Substitutions in a nanobody modelled against a MoaD/ThiS family protein

The starting design is a 122-residue nanobody (VHH) that sits against its target, a MoaD/ThiS family protein from Thermoprotei, using both its CDR loops and its framework. Nothing here is measured in a laboratory: every structure and every outcome is computed.

Target sequence: MTLIKFYGYYREKIGENSIEVRGAYTLQELLEKLKEELKEKKEILFEDGKLKRNILLAVNDDLVSLDNIAEVYISDKDTVSIMPLPSGG

Starting design: DVQLVESGGGSVQAGGSLRLSCAASGRTGSISIMAWFRQAPGKEREFVVAIYVRRGGTSYADSVKGRFTISVDNAKDTVYLQMNSLKPEDTAVYYCAAFSFSSGKYGGRLYWGLGTQVTVSS

Numbering is sequential along each chain and follows no antibody scheme. In binder CDR3, F99 and F101 cover target L63, with F99 also reaching L56 and M83. Binder G108 and L110 form backbone hydrogen bonds with target L63 and D61, and binder R109 forms a salt bridge with target D62. Binder I33, A50, Y52 and S59 gather around target P86, while framework F37 and F47 rest on target Y7.

All substitutions are in the binder. Each candidate is compared with the parent sequence, the best design up to that point.

The predicted result for R55M with G108R is a large setback. In the parent sequence, R55 in CDR2 has no stable contact, while G108 in CDR3 pairs its backbone with target L63. The candidate cannot be placed on the target with confidence. Losing glycine's conformational freedom may disturb the loop, but either substitution could be responsible.

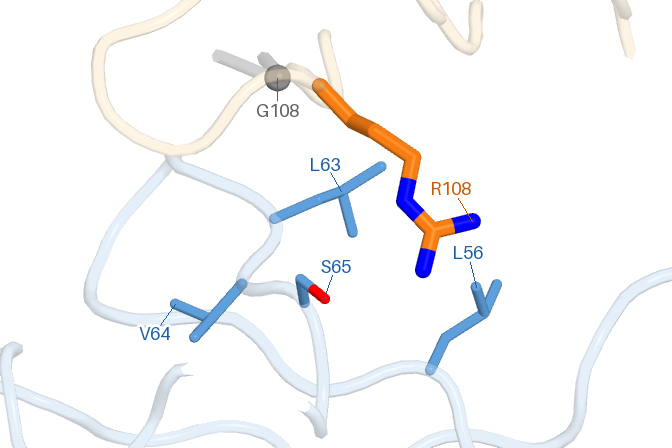
G108R near target L56, L63, V64 and S65, with the old side chain in gray, the new one in orange and target residues in blue. In every panel, a dashed line is a polar contact in that particular model; the description keeps to bonds found in a majority of the models.

Swapping in G57A and K105G is predicted to give a weaker binder. G57 in CDR2 grazes target P86 and S87, and K105 in CDR3 lies against target D62, hydrogen bonding to it through the binder backbone. Removing the lysine may cost that packing, although no reliable pose emerges to confirm it.

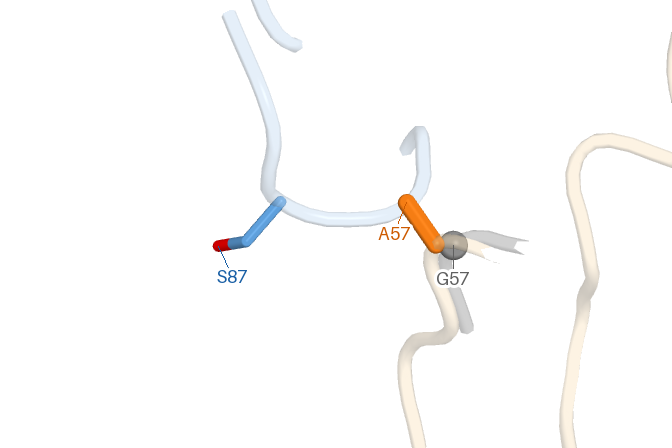
G57A beside target S87.

Should G107N and L110I be made in CDR3, recognition of the target is expected to improve. G107 has no lasting contact, whereas N107 forms a backbone hydrogen bond with target L63 and lies against V64 and S65. I110 keeps the leucine's contacts with target D61 and adds L63, a suitable neighbour for a branched hydrophobic side chain. Binder G104 and K105 gain hydrogen bonds to target N68 and E71, while K105 loses its bond to target D62. Broader CDR3 contact plausibly explains the gain, and both substitutions enter the parent sequence.

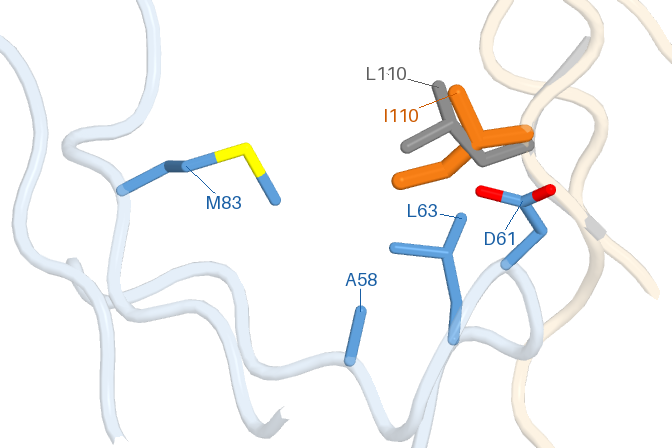
L110I among target A58, D61, L63 and M83.

For G57N with K105Y, the prediction is a setback. N57 adds a hydrogen bond to the backbone of target S87, and Y105 hydrogen bonds to target N68 and E71, the residues the lysine already reaches. However, binder N107 loses its backbone bond with target L63 and its contact with V64, and binder G104 releases target N68. The new bonds apparently do not make up for these losses.

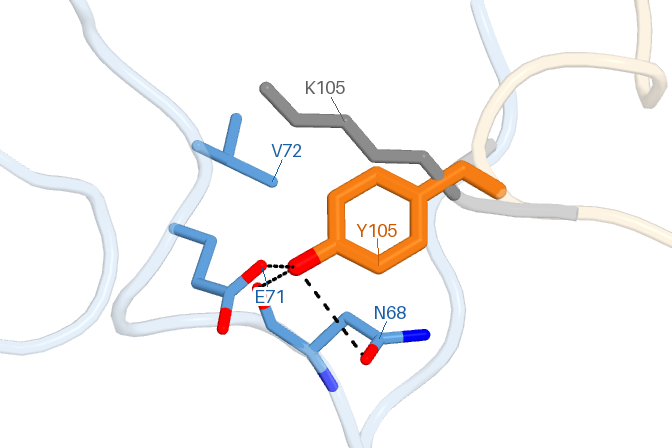
K105Y with target N68, E71 and V72.

Introducing R55L and I110K gives a much weaker binder in the model, with no dependable pose. R55 only brushes target G89, but I110 lies against target D61 and L63. Although lysine might seem to suit the nearby aspartates, it would put a charge against a hydrophobic surface, which may contribute to the loss.

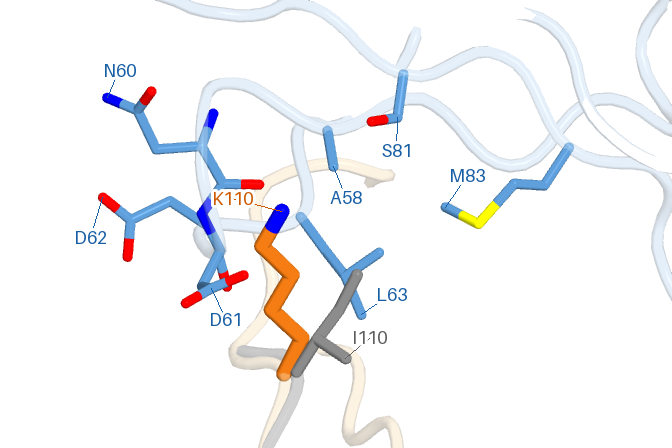
I110K, laid onto the earlier design's pose, with target A58, N60, D61, D62, L63, S81 and M83.

With G57M and N107D, predicted recognition deteriorates. M57 settles against target S87 and G88, but neighbouring binder T58 loses its hydrogen bonds to S87. D107 keeps only faint contact with target L63, V64, S65 and N68, giving up the asparagine's backbone bond and packing. A negative charge may be poorly suited to this acidic region, though both loops lose contacts.

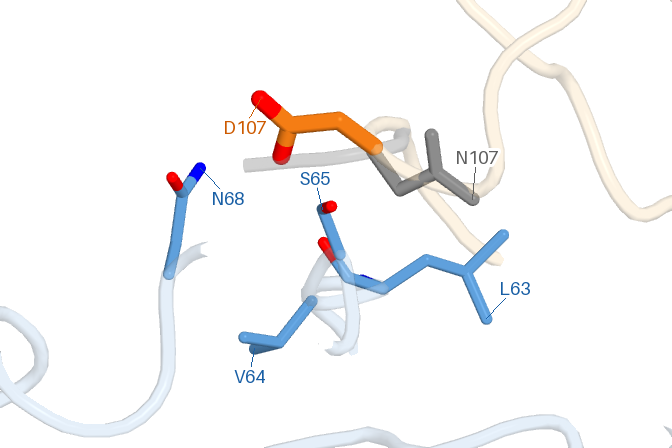
N107D near target L63, V64, S65 and N68.

The computed outcome for Y106L with G108K is a setback. Y106 in CDR3 rests on target D62, V64 and V72, whereas L106 finds no stable partner. K108 retains the backbone bond with target L63, so that bond can survive without glycine. Binder G104, K105 and N107 lose hydrogen bonds to the target, suggesting a wider shift of the loop.

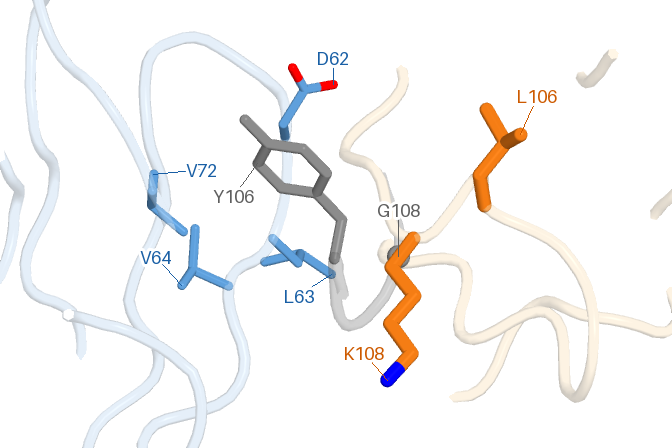
G108K and Y106L with target D62, L63, V64 and V72.

Swapping in I33L and R109F is expected to leave a much weaker binder. The nanobody adopts a different pose, in which CDR1 residue 33 moves from target P86 to L63. F109 keeps neither the arginine's packing against target D61 nor its salt bridge with target D62. An aromatic ring cannot replace that charge pairing, which makes it a likely cause.

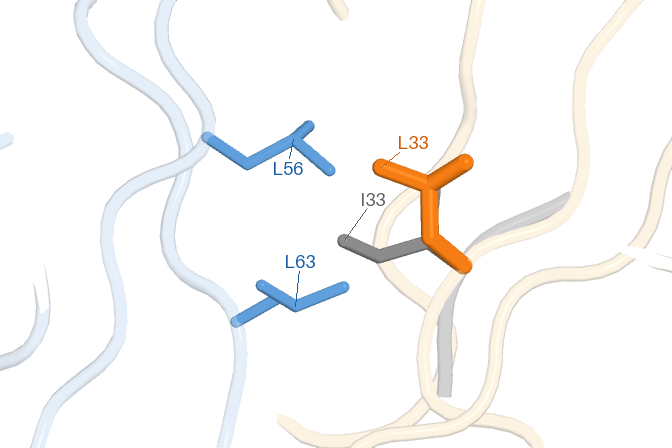
I33L near target L56 and L63, with the old binder laid onto the new pose.

Should S102Y and Y106G be made in CDR3, predicted recognition improves. Neither serine nor tyrosine at 102 holds a contact with the target. G106 gives up the tyrosine's packing on target D62, V64 and V72 and only skims S65, while binder G104, K105 and N107 lose hydrogen bonds. The contacts do not explain the gain, although glycine may let the loop relax. Both substitutions are carried into the parent sequence.

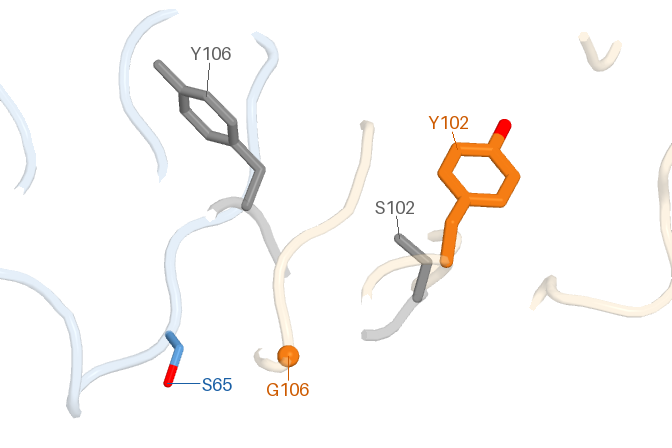
Y106G and S102Y with target S65, the old binder laid onto the new pose.

The prediction for T58I with R109G is a large setback, and the pose becomes uncertain. T58 in CDR2 pairs its backbone with target S87, a bond isoleucine could in principle keep. Glycine at 109 cannot keep the salt bridge with target D62, so the missing charge is a plausible cause, though it is not isolated.

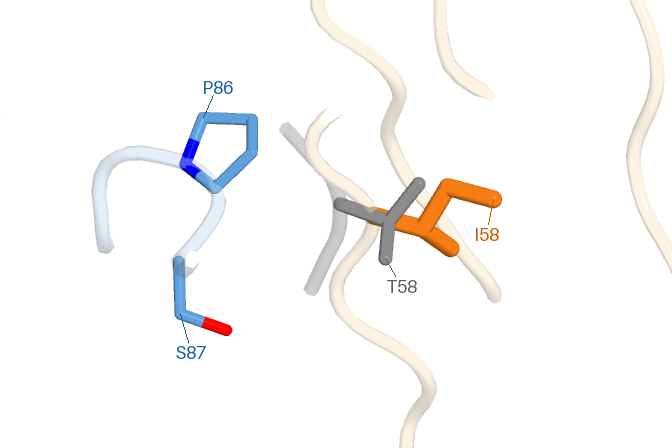
T58I beside target P86 and S87.

Introducing S59D and G108A is predicted to weaken binding greatly, and no convincing pose remains. In the parent sequence, S59 in CDR2 touches target P86, and G108 bonds to the backbone of target L63. Aspartate would place a charge against a nonpolar proline ring, and alanine may restrict the CDR3 backbone. The two effects cannot be separated.

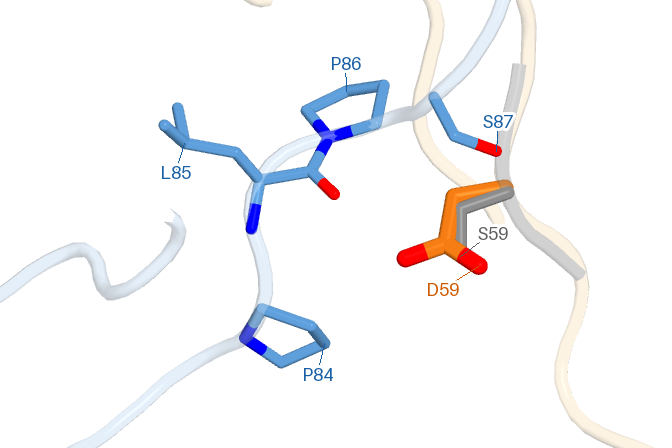
S59D, laid onto the earlier design's pose, with target P84, L85, P86 and S87.

With R109L and I110V, recognition is expected to deteriorate sharply. Leucine removes the charge that pairs with target D62, and valine shortens the side chain resting on target D61 and L63. Without a trustworthy pose the explanation is tentative, but the result agrees with the earlier replacements of R109.

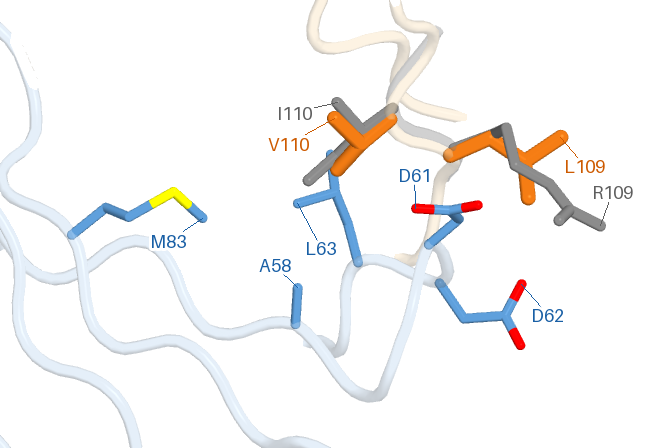
I110V and R109L among target A58, D61, D62, L63 and M83.

The computed outcome for S32G with S103D is an improvement. Neither position, in CDR1 and CDR3 respectively, holds a contact with the target before or after. The only gain is that binder N107 lies against target S65, so any benefit is probably indirect, perhaps through loop shape. Both substitutions join the parent sequence.

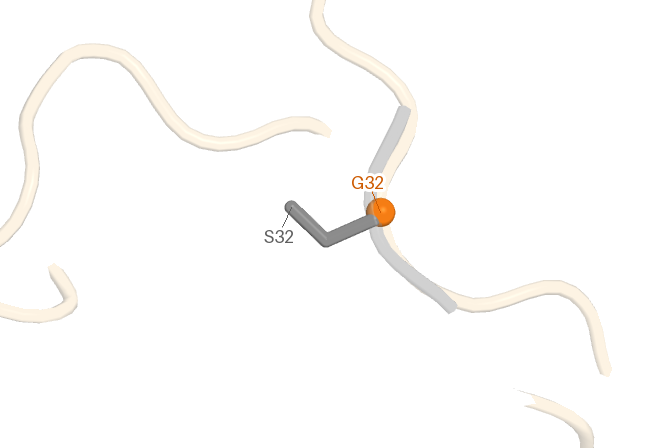
S32G, with no target residue close enough to be drawn.

Swapping in I33L and R55K is predicted to leave an about equally good binder. L33 rests on target P86 as isoleucine does, and K55 keeps a positive charge while just reaching target G89. Binder Y52 gains contact with G89, and binder T58 loses its backbone pairing with target S87. This tolerance of I33L points to R109F as the main cause of the earlier loss with that pair. The parent sequence is unchanged.

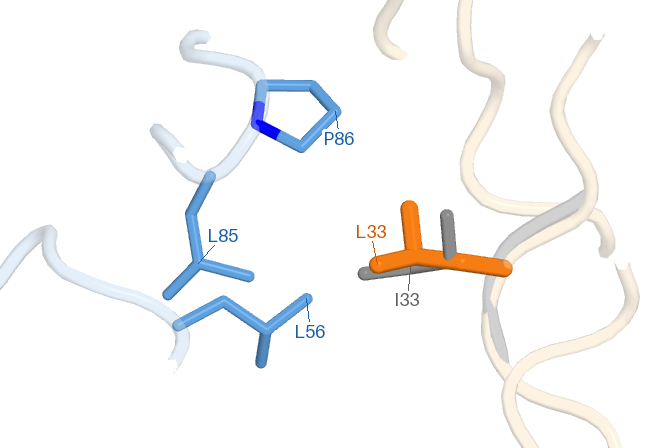
I33L with target L56, L85 and P86.

Should G57H and G106L be made, modelled recognition deteriorates sharply. H57 presses on target S87, which glycine only grazes. L106 lightly touches target L56, L63 and L85 rather than L63, V64 and S65. Binder F101 loses its packing on target L56 and L63, and binder K105 its bond to target S65. The leucine may displace F101 from that hydrophobic patch.

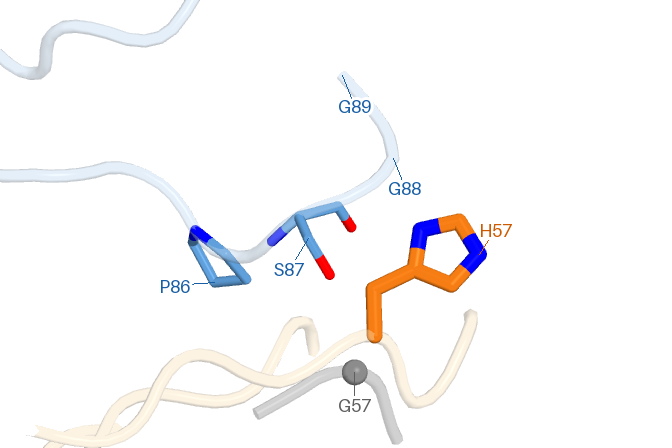
G57H beside target P86, S87, G88 and G89.

For G57L with N107H, the predicted result is a large setback. L57 contacts target G88. H107 keeps a hydrogen bond to target N68 and lies against V64, S65 and N68, but lacks the asparagine's bond to the S65 backbone. These modest changes do not account for the size of the loss, although every candidate replacing G57 fares worse than its parent.

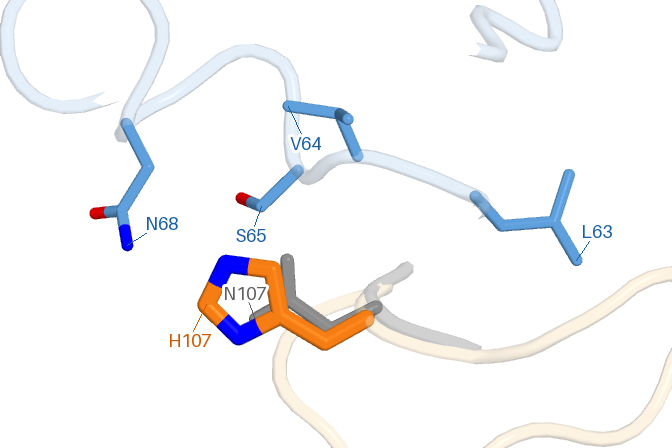
N107H with target L63, V64, S65 and N68.

Introducing F99I and R109E in CDR3 is expected to give a much weaker binder. The phenylalanine spans target L56, L63 and M83, whereas the smaller isoleucine reaches only L63, though binder I110 picks up M83. E109 replaces the salt bridge with a negative charge close to target D62. Reduced hydrophobic cover and charge repulsion probably both contribute.

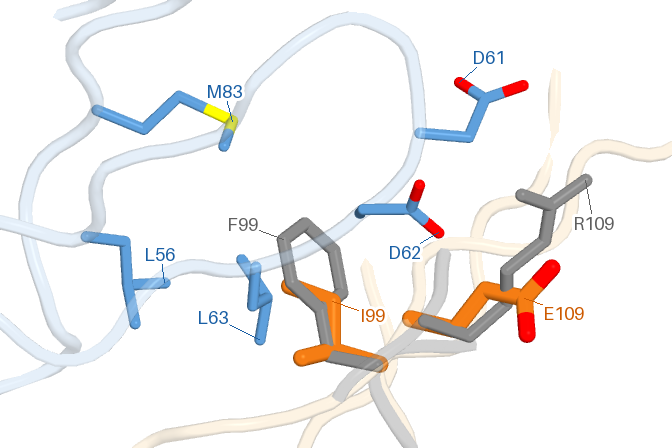
F99I and R109E with target L56, D61, D62, L63 and M83.

The best design overall carries S32G, S102Y, S103D, Y106G, G107N and L110I. It is predicted to bind far better than the starting design, with a confidently modelled interface.

Final design: DVQLVESGGGSVQAGGSLRLSCAASGRTGSIGIMAWFRQAPGKEREFVVAIYVRRGGTSYADSVKGRFTISVDNAKDTVYLQMNSLKPEDTAVYYCAAFSFYDGKGNGRIYWGLGTQVTVSS

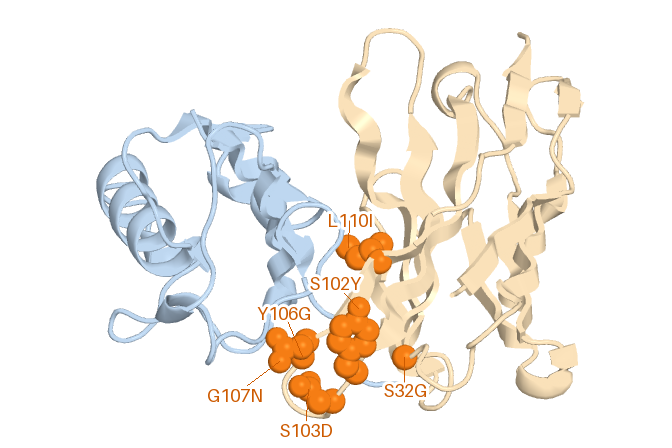
The whole final complex, with the target in pale blue, the binder in pale orange and side chains that differ from the start as orange spheres.

The predictions favor a binder that covers target L56, L63 and M83 with hydrophobic side chains, here F99, F101 and I110, and pairs its backbone with target D61 and L63 through positions 110 and 108. They favor arginine at binder 109 opposite target D62, and a neutral amide at 107 that hydrogen bonds to target S65 and N68. Binder I33, Y52 and S59 enclose target P86, and binder T58 bonds to target S87. The framework, untested here, supplies aromatic F37 and F47 against target Y7 and acidic E44 against target K5.

Glycine is favored at binder 57, 106 and 108, while leucine at 33 and lysine at 55 appear tolerated. The clearest things to avoid are removing or reversing the charge at 109 and adding side chains at 57 or 108, even where they create contacts. Leucine at 106, acid near target P86 and a charged or smaller residue at 110 also accompany predicted losses. Because all substitutions come in pairs, these preferences are inferences, and they are firmest where several candidates agree.